Biochemist: The target is an ACT domain-containing protein from an Actinomycetes bacterium, and the chain shown may be only one domain of it. ACT domains are small regulatory modules that often bind amino acids. The binder is an antibody Fv, a heavy and a light variable domain, each numbered sequentially.
Target sequence: MTIDPTASTTASVVEVYADDEVGRFARIAMILSGEGVDVTAARATTIGDRIVDVFYVQINGEKIEASEDVAELRHAIIDGLEDS
Starting antibody: VH: EVQLQESGPSLVKPSQTLSLTCSVTGDSVSRNFWSWIRKFPGNKLEYMGYILNDETIYYHPSLKSRISITRDTSKNQYYLQLNSVTTEDTATYYCARIALDYWGQGTSVTVSS VL: DIVLTQSPATLSVTPGDSVSLSCRASQSVSKNLHWYQQKSHESPRLLIKYASTLQSGIPSRFSGSGSGTDFTLSINSVETEDFGMYFCQQFNSLPFTFGGGTKLEIK

In silico complex, binder last:
């Protein structure tokens, strides 16, 4: 999973790589919305035999650039995706 | 400050199309995921689907043949259409953000001849 | 579909009592479970997210615990405004599903 504030001029890009799991996209959308993160665009795409969920995100109309804010978002997504 | 409000008919005849509108203030339907949920008599809740945009939409599999969720960003609204309704579609319908942290007030719809 | 079974169906209590409500999933949902309250003639209100995280603005007498298949909502010292319906909801897998609810009523 990556969060790249430089991949878009208007948004940060969250990429989640995983084995094929249909519900993961919706779960990430739930997590982002619950954290107050705006999603401006999103898609699931196939690269080889992997699915990559890509989310374009902002807070207050701006991309997420501060390393502390990126780290907090990363932890929230990882925690929300953790299996038991 | 995000507010959602459902509107539409309270009575629909069997075989007709149910059409509901969700009006959003304090946020924009041009971003984020927006949901429809319904609550049947007897307190059973069903998540019906969500929309981000025209290319990113989810429908509950049991409804996929007759449900449509759309949006109009210029009006800041999104919509539910449910075709070919029966009495089993009688429920209170809610719009909500996908995190289900902000819900509309709910609108009661009865399907009856 | 993941079935969520809530028990008891009805819980009759006096204000000041402490209570626990159960939600059991038919398969693991990890921590991907929310709790909601719905009072008469109101829309649902999010209480607990991710099984145990208290939603902003919710009184600290509410707490949640559990992971996997067994989850508990606890209310310490029930107040009169707490009576109503309580639902669990999983978002681990599509379709998202809700439990059948527990009615908390005065007696």
């Amino acid at each position: 999973m990556t969060i790249d504030p430089t991949a878009s001029t208007t948004a940060s890009v969250v990429e989640v790589y995983a084995d094929d799991e249909v519900g993961r996209f919706a779960r990430i959308a739930m997590i982002l919305s619950g954290e107050g993160v705006d999603v401006t665009a999103a898609r699931a795409t196939t690269i080889g035999d992997r699915i990559v969920d890509v989310f374009y995100v902002q807070i207050n109309g701006e991309k997420i650039e501060a390393s502390e804010d990126v780290a907090e978002l990363r932890h929230a997504i990882i925690d929300g995706l953790e299996d038991s | 400050e995000v507010q959602l409000q459902e509107s539409g008919p309270s009575l629909v005849k069997p075989s007709q199309t149910l059409s509901l509108t969700c009006s959003v203030t304090g946020d924009s339907v041009s971003r984020n995921f927006w949901s429809w949920i319904r609550k049947f008599p007897g307190n059973k809740l069903e998540y019906m689907g969500y929309i981000l945009n025209d290319e990113t939409i989810y429908y509950h599999p049991s409804l996929k043949s007759r449900i449509s969720i759309t949006r109009d960003t210029s009006k800041n609204q999104y919509y539910l259409q449910l075709n070919s309704v029966t009495t089993e579609d009688t429920a209170t319908y809610y719009c909500a953000r996908i995190a289900l942290d902000y819900w509309g007030q709910g609108t009661s719809v009865t399907v009856s001849s | 579909d993941i079935v969520l079974t809530q028990s008891p169906a009805t819980l009759s209590v006096t204000p000041g009592d402490s209570v626990s409500l159960s939600c059991r999933a038919s398969q693991s949902v990890s921590k991907n479970l929310h709790w909601y309250q719905q009072k008469s003639h109101e829309s649902p209100r999010l209480l607990i997210k991710y099984a145990s995280t208290l939603q902003s603005g919710i009184p600290s007498r509410f707490s949640g615990s559990g992971s996997g298949t067994d989850f508990t909502l606890s209310i310490n010292s029930v107040e009169t405004e707490d009576f109503g319906m309580y639902f669990c909801q999983q978002f681990n897998s599509l379709p998202f599903t809700f439990g059948g609810g527990t009615k908390l009523e005065i007696k």
Where does the antibody sit?

Structural biologist: On the helix from Phe25 to Glu35, the strand from Asp38 to Ala42, and the stretch from Ala76 to Ser84. The site mixes greasy residues (Phe25, Ala26, Ala29, Met30, Val39) with acidic ones (Glu21, Glu35, Asp38, Asp79, Glu82, Asp83), plus one basic residue, Arg27. The heavy chain covers the strand and part of the helix; the light chain covers the rest of the helix and the acidic end. Keep in mind that the structures and the binding outcomes are all computed from modelled complexes, not measured.

Biochemist: The first variant pairs H:N32T in CDR-H1 with H:A99V in CDR-H3. What do the old residues do?

Structural biologist: H:Asn32 hydrogen-bonds to the target's Asp38 and to the backbone of Val39, and also pairs with Val39 backbone to backbone. H:Ala99 rests on Ser33. The variant is predicted to be strongly deleterious, so the starting antibody remains the baseline. The model finds no trustworthy placement, leaving no new contacts to read. Thr is shorter than Asn and may not reach the same partners, but the two changes can't be separated.

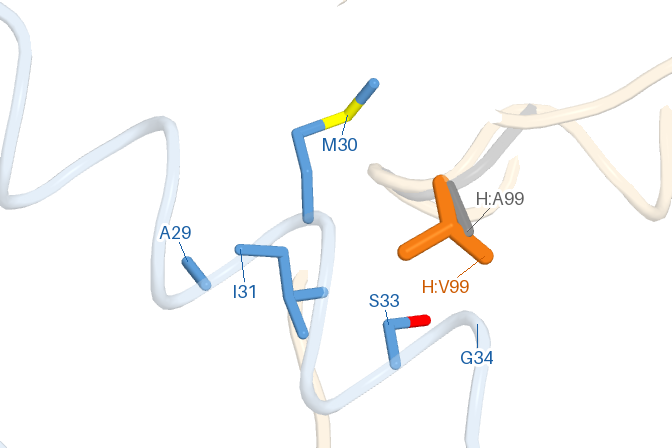
Close-up of H:A99V, laid onto the earlier design's pose, with the old side chain gray, the new one orange, and the target's Ala29, Met30, Ile31, Ser33 and Gly34 blue. Here and below, any dashes link polar atoms that lie close in one sampled model; only those that persist from model to model count as bonds in the text.

Biochemist: Next, two light-chain changes: K49I in the framework and L94Y in CDR-L3. L:Lys49 only grazes the target's Gly34, while L:Leu94 lies against Gly23 and Ala26.

Structural biologist: Predicted affinity decreases, and the baseline is unchanged. Yet L:Ile49 now sits firmly against Gly34, L:Tyr94 adds Val22 to its neighbours, and L:Tyr50 gains a hydrogen bond to the backbone of Ile31. The contacts don't explain this result.

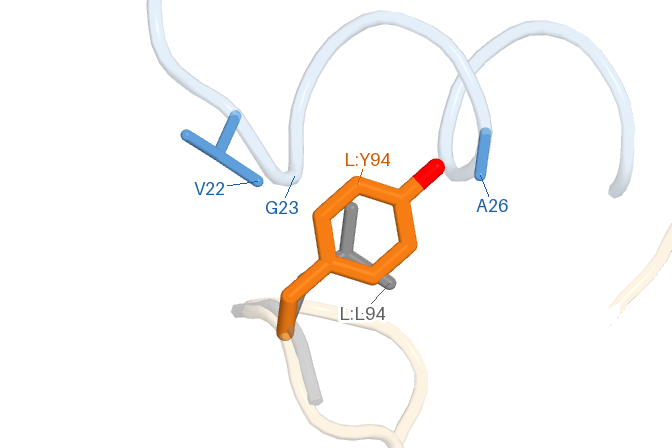
Close-up of L:L94Y with the target's Val22, Gly23 and Ala26.

Biochemist: Now a single change in CDR-L1, L:S30R. The Ser hydrogen-bonds to the backbone of the target's Glu82 and touches Asp83.

Structural biologist: This variant is predicted to bind better, and it becomes the baseline. L:Arg30 forms a salt bridge with Asp83, although it also lies near the positively charged Arg27. The likely reason is charge: a basic side chain suits this acidic end of the target.

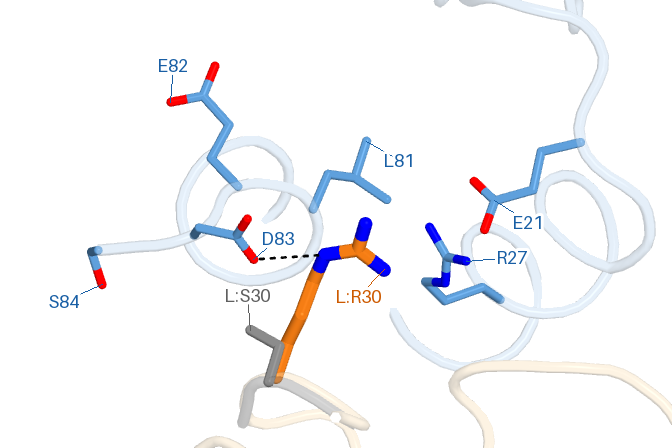
Close-up of L:S30R with the target's Glu21, Arg27, Leu81, Glu82, Asp83 and Ser84.

Biochemist: What about position 32 on both chains at once, H:N32G and L:N32R? H:Asn32 has the Asp38 and Val39 hydrogen bonds, and L:Asn32, in CDR-L1, sits against Arg27.

Structural biologist: The pair is predicted to destabilize the complex severely. The baseline stays, and again the model gives no reliable placement. Gly has no side chain with which to replace Asn's hydrogen bonds, which may contribute, but L:N32R could be at fault too.

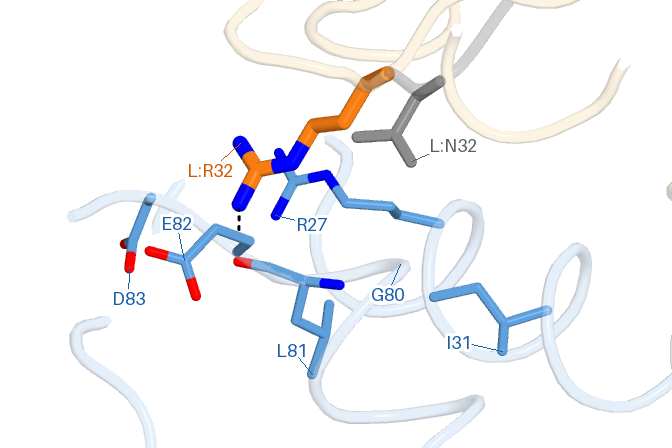
Close-up of L:N32R with the target's Arg27, Ile31, Gly80, Leu81, Glu82 and Asp83.

Biochemist: Then H:F33A alone, in CDR-H1. The Phe is surrounded by the target's Phe25, Ala29, Val39 and Phe55.

Structural biologist: It is expected to be a far weaker binder, so it is not carried forward. No dependable pose emerges here either. Ala is probably too small to fill the greasy space that the Phe ring occupies.

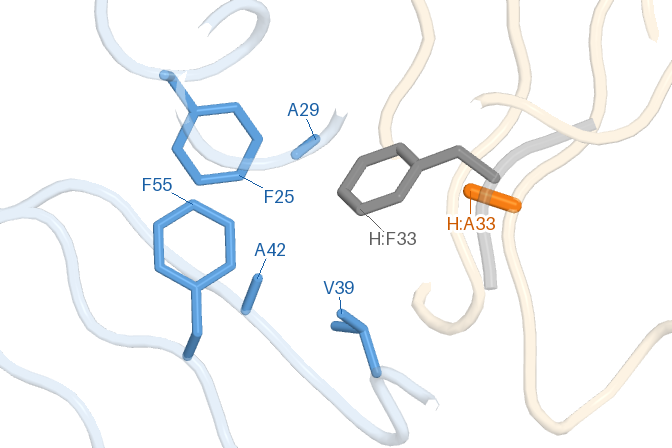
Close-up of H:F33A, laid onto the earlier design's pose, with the target's Phe25, Ala29, Val39, Ala42 and Phe55.

Biochemist: The next variant combines H:L100M in CDR-H3 with L:Y50R in CDR-L2. What do they start from?

Structural biologist: H:Leu100 has no steady contact with the target. L:Tyr50 lies against Ile31 and Gly34 and hydrogen-bonds to Glu35 and to the backbone of Ile31. Together the changes are predicted to be beneficial, and both enter the baseline. L:Arg50 forms a salt bridge with Glu35 and rests on Ile31 and Ala76; H:Met100 still makes no steady contact. The new charge pairing is a plausible cause, though the pair isn't split here.

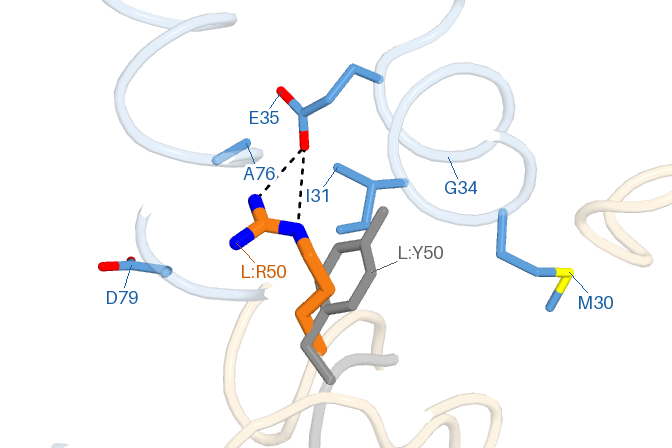
Close-up of L:Y50R with the target's Met30, Ile31, Gly34, Glu35, Ala76 and Asp79.

Biochemist: How does H:R31N with L:F96Y fare? H:Arg31, in CDR-H1, has a salt bridge with Asp38, and L:Phe96, in CDR-L3, sits on Ala26 and Met30.

Structural biologist: Predicted affinity drops sharply; the baseline holds. H:Asn31 merely skims Val39, and L:Tyr96 keeps Met30 but loses Ala26. Neighbouring H:Asn32 also loses its contacts with Asp38 and its backbone pairing with Val39. Removing a positive charge that faces Asp38 may be part of it, but the two changes came together.

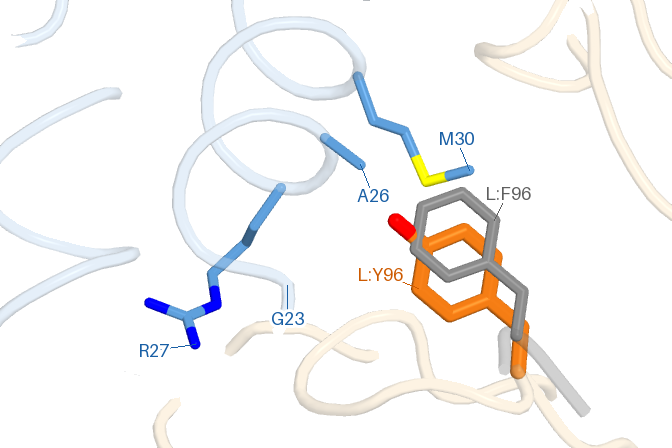
Close-up of L:F96Y with the target's Gly23, Ala26, Arg27 and Met30.

Biochemist: Consider H:N32I with L:N92D. L:Asn92, in CDR-L3, makes a hydrogen bond from its backbone to Arg27, and H:Asn32 still holds Asp38 and Val39.

Structural biologist: The model expects a much weaker binder, and the baseline stands. L:Asp92 keeps the backbone hydrogen bond and even adds a salt bridge with Arg27. H:Ile32, however, only rests on Val39, and H:Thr56 loses Phe25. A greasy side chain can't replace Asn's hydrogen bonds, which is the likelier weakness, though not an isolated one.

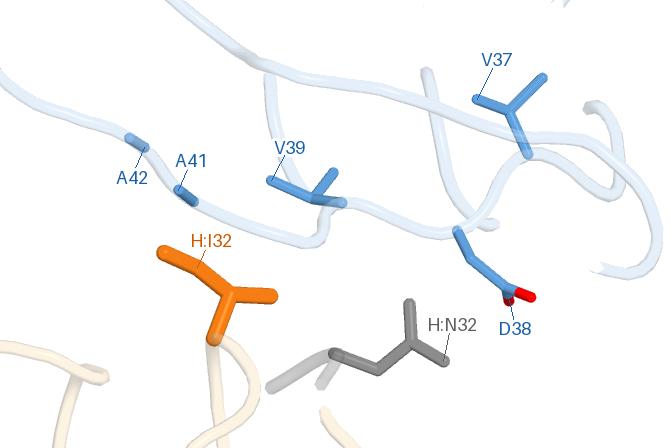
Close-up of H:N32I with the target's Val37, Asp38, Val39, Ala41 and Ala42.

Biochemist: And H:A99W with L:H34V? H:Ala99 touches Ser33, and L:His34, in CDR-L1, just brushes Met30.

Structural biologist: That variant is predicted to bind far worse, so neither change is kept. H:Trp99 still touches Ser33 and L:Val34 still brushes Met30, but H:Arg31 loses its packing against Asp38 and L:Arg30 loses a salt bridge with Glu21. The bulk of Trp may disturb its surroundings, though the pairing leaves that open.

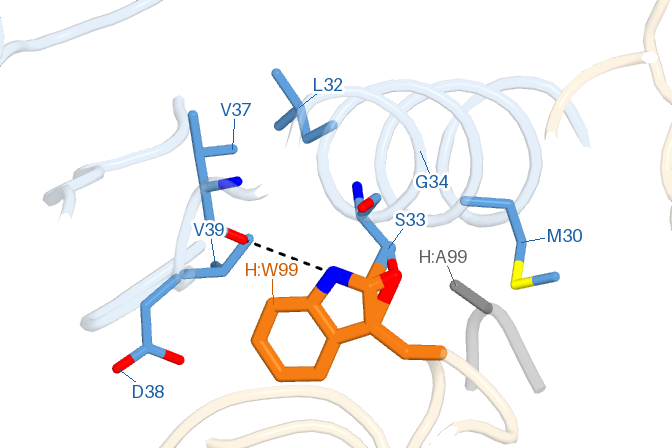
Close-up of H:A99W with the target's Met30, Leu32, Ser33, Gly34, Val37, Asp38 and Val39.

Biochemist: H:N32I comes up again, this time with H:R97K in CDR-H3. H:Arg97 has only a fleeting contact with Ser33; H:Asn32 has the same hydrogen bonds as before.

Structural biologist: The combination is predicted to be highly deleterious, and the baseline is retained. H:Ile32 again has only Val39, and H:Lys97 makes a marginal contact with Asp38. H:Phe33 loses Val39, H:Leu52 loses Ala42 and H:Thr56 loses Phe25. The lost polar contacts of Asn32 are again the plausible reason.

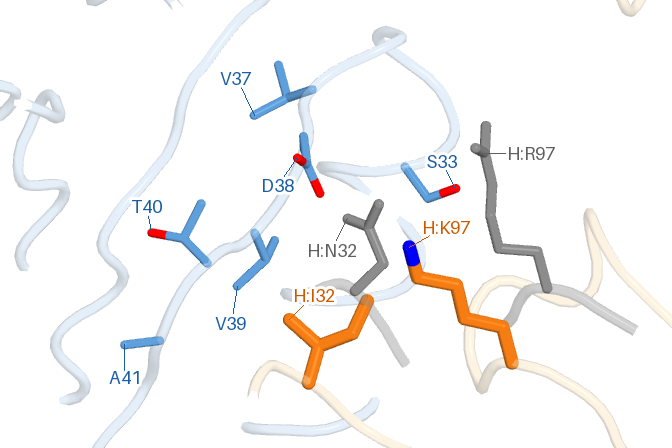
Close-up of H:N32I and H:R97K with the target's Ser33, Val37, Asp38, Val39, Thr40 and Ala41.

Biochemist: Take L:R50A by itself. The Arg pairs with Glu35 and rests on Ile31 and Ala76.

Structural biologist: Losing it is predicted to destabilize the complex greatly, so Arg50 stays in the baseline. L:Ala50 has no steady contact with the target. Ala has neither the charge nor the length to meet Glu35, which fits the result.

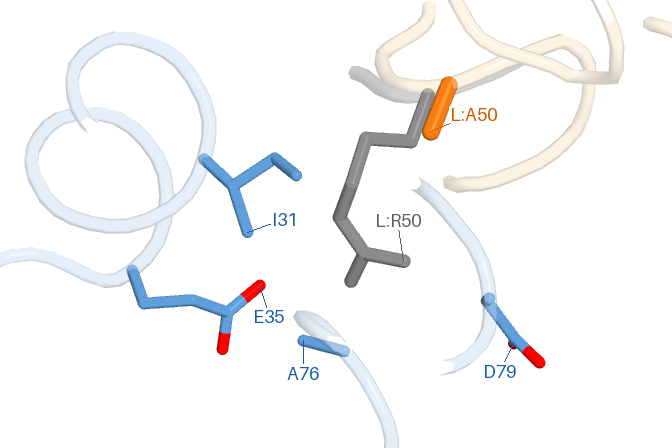
Close-up of L:R50A with the target's Ile31, Glu35, Ala76 and Asp79.

Biochemist: Now H:N32V with L:K49T. Besides the familiar contacts of H:Asn32, L:Lys49 now hydrogen-bonds to the backbone of Gly34 and lies against it.

Structural biologist: Binding is predicted to be much worse; the baseline doesn't move. L:Thr49 keeps both Gly34 contacts. H:Val32 spreads over Val39, Thr40 and Ala41 but makes no hydrogen bond, and H:Arg31 comes away from Asp38. Loss of polarity at H:32 is the leading suspect, not a proven one.

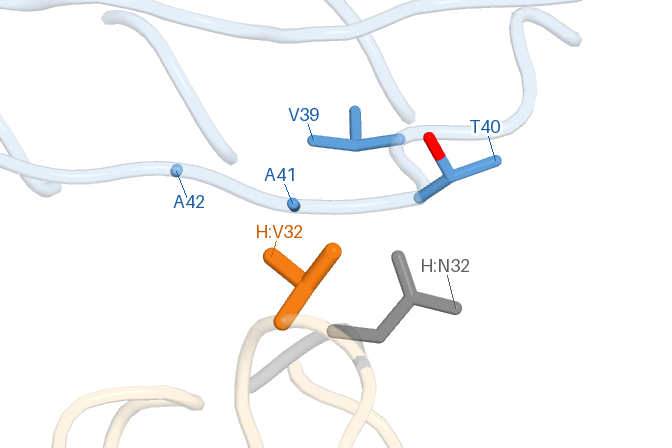
Close-up of H:N32V, with the old binder laid onto the new pose, and the target's Val39, Thr40, Ala41 and Ala42.

Biochemist: What of H:D101N in CDR-H3 with L:N92I? H:Asp101 barely meets Ser33, and L:Asn92 has its backbone hydrogen bond to Arg27.

Structural biologist: Predicted affinity falls, and the baseline is kept. L:Ile92 lies against Arg27 without that hydrogen bond, and H:Asn101 has no steady contact. L:Lys49 gains a salt bridge with Glu35, but L:Leu94 loses Gly23. The missing hydrogen bond may matter, but the changes aren't separated.

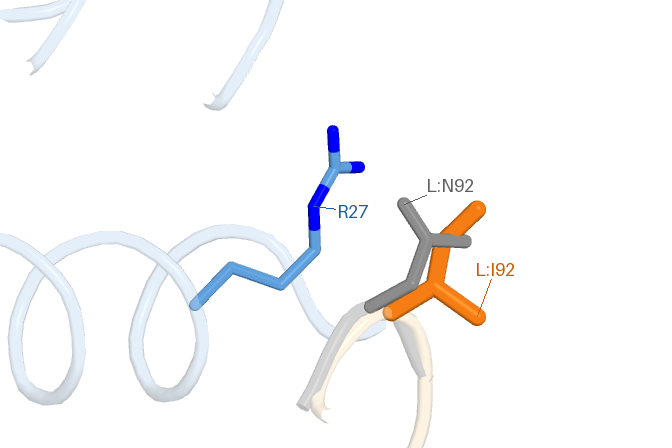
Close-up of L:N92I with the target's Arg27.

Biochemist: And L:N92L alone, from the same Asn?

Structural biologist: Also predicted to be a weaker binder, and also set aside. Here the backbone hydrogen bond to Arg27 survives and L:Leu92 covers Arg27 as well. L:Arg50 loses Ile31 and L:Leu94 loses Gly23, while H:Phe33 regains Phe55. These mixed contacts don't clearly account for the decline.

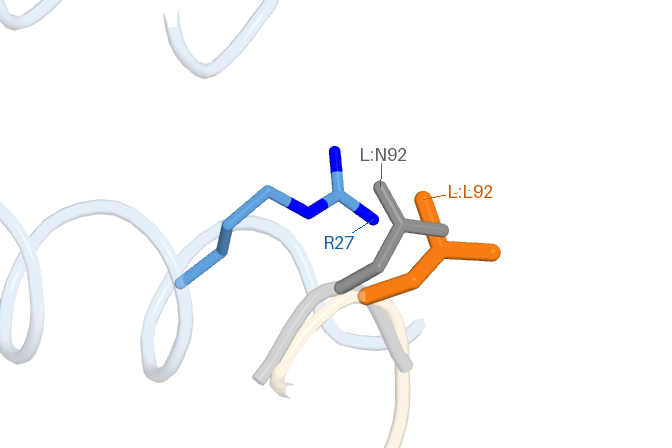
Close-up of L:N92L with the target's Arg27.

Biochemist: Back to CDR-H1 with H:F33H. The Phe now rests on Phe25, Ala29 and Val39.

Structural biologist: The change is predicted to be severely deleterious, leaving the baseline as it was. H:His33 keeps only Ala29, and H:Asn32 loses its hydrogen bond to Asp38. New light-chain contacts with Asp79 and Glu35 don't compensate. His is aromatic but more polar than Phe, a likely mismatch for this greasy patch.

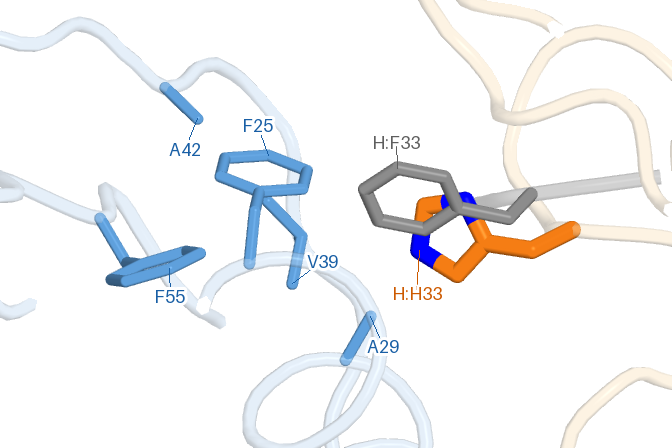
Close-up of H:F33H with the target's Phe25, Ala29, Val39, Ala42 and Phe55.

Biochemist: Next, H:L52F in CDR-H2 with H:I98M in CDR-H3. H:Leu52 sits on Ala42, and H:Ile98 on Met30.

Structural biologist: The pair is predicted to stabilize the complex, and it becomes the new baseline. H:Phe52 reaches Val39, Ala41 and Ala42; H:Met98 covers Ala29 and Met30. H:Arg31 loses its salt bridge with Asp38, so that link seems dispensable in this setting. Larger greasy side chains on a greasy surface probably help, but the credit is shared.

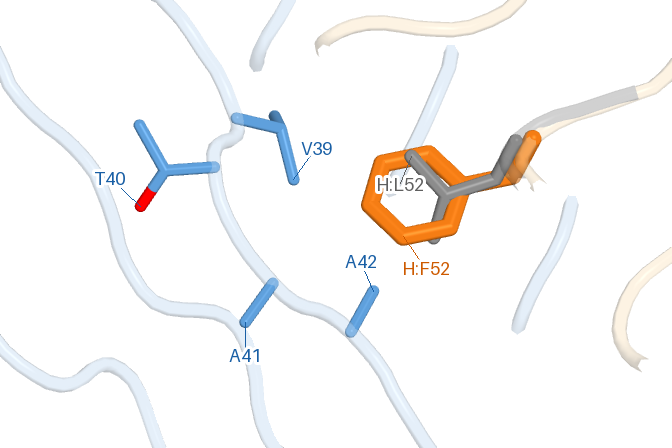
Close-up of H:L52F with the target's Val39, Thr40, Ala41 and Ala42.

Biochemist: What if L:Arg30 returns to Ser, L:R30S? The Arg now has salt bridges with Glu21 and Asp83, a hydrogen bond to the backbone of Leu81, and packing against Leu81 and Glu82.

Structural biologist: The variant is predicted to bind worse, so the Arg stays in the baseline. L:Ser30 retains just one hydrogen bond, to the backbone of Asp83, and L:Lys31 loses Asp79. This mirrors the earlier gain from S30R and again points to the positive charge.

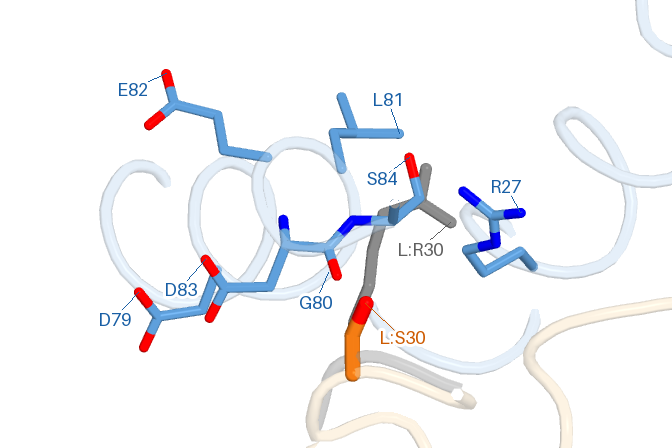
Close-up of L:R30S with the target's Arg27, Asp79, Gly80, Leu81, Glu82, Asp83 and Ser84.

Biochemist: And H:F52W with H:A99L? H:Phe52 covers Val39, Ala41 and Ala42, and H:Ala99 touches Ser33.

Structural biologist: A large loss in affinity is predicted, and the baseline survives. H:Trp52 gives up Val39, while H:Leu99 touches both Ser33 and Gly34. L:Arg30 loses Glu21, and L:Ser67 loses its hydrogen bond to Ser84. Excess size is a reasonable suspicion, but which change matters more is unknown.

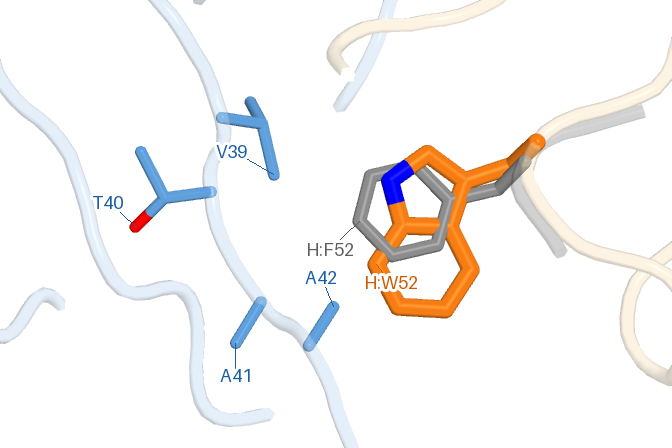
Close-up of H:F52W with the target's Val39, Thr40, Ala41 and Ala42.

Biochemist: So which design comes out on top overall?

Structural biologist: The one carrying H:L52F, H:I98M, H:L100M, L:S30R and L:Y50R. It is predicted to bind far better than the starting antibody.
Final antibody: VH: EVQLQESGPSLVKPSQTLSLTCSVTGDSVSRNFWSWIRKFPGNKLEYMGYIFNDETIYYHPSLKSRISITRDTSKNQYYLQLNSVTTEDTATYYCARMAMDYWGQGTSVTVSS VL: DIVLTQSPATLSVTPGDSVSLSCRASQSVRKNLHWYQQKSHESPRLLIKRASTLQSGIPSRFSGSGSGTDFTLSINSVETEDFGMYFCQQFNSLPFTFGGGTKLEIK

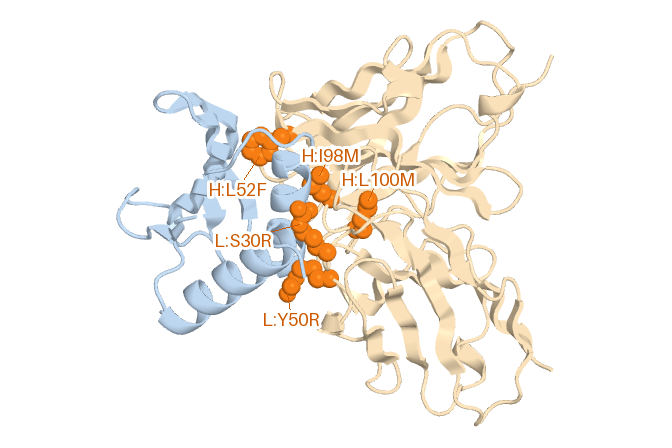
The whole final complex, with the target pale blue, the binder pale orange, and the side chains that differ from the start shown as orange spheres.

Biochemist: What does this target want from a binder?

Structural biologist: The predictions favor a greasy centre with polar and charged edges. At H:33 they favor Phe: Ala and His each fail alone, so size and greasiness both seem to count against Phe25, Ala29 and Val39. At H:32 they favor Asn, which hydrogen-bonds to Asp38 and Val39; Thr, Gly, Ile and Val all do far worse, though always alongside another change. Phe at H:52 and Met at H:98 look favorable as a pair.

On the light chain, Arg at position 30 has the clearest support, helping when added and hurting when removed, beside Glu21 and Asp83. Arg at L:50 suits Glu35: Ala there is much worse, although the gain over Tyr arrived together with H:L100M. Asn at L:92 is preferable to Leu, for reasons the contacts leave unclear.

Biochemist: And what should a designer avoid?

Structural biologist: Avoid greasy replacements at H:32, small or polar ones at H:33, and uncharged ones at L:30 and L:50. Be wary of enlarging H:Ala99, since Val, Trp and Leu all coincide with large predicted losses, but never on their own. And don't simply count new contacts: several variants gain some and are still predicted to bind worse.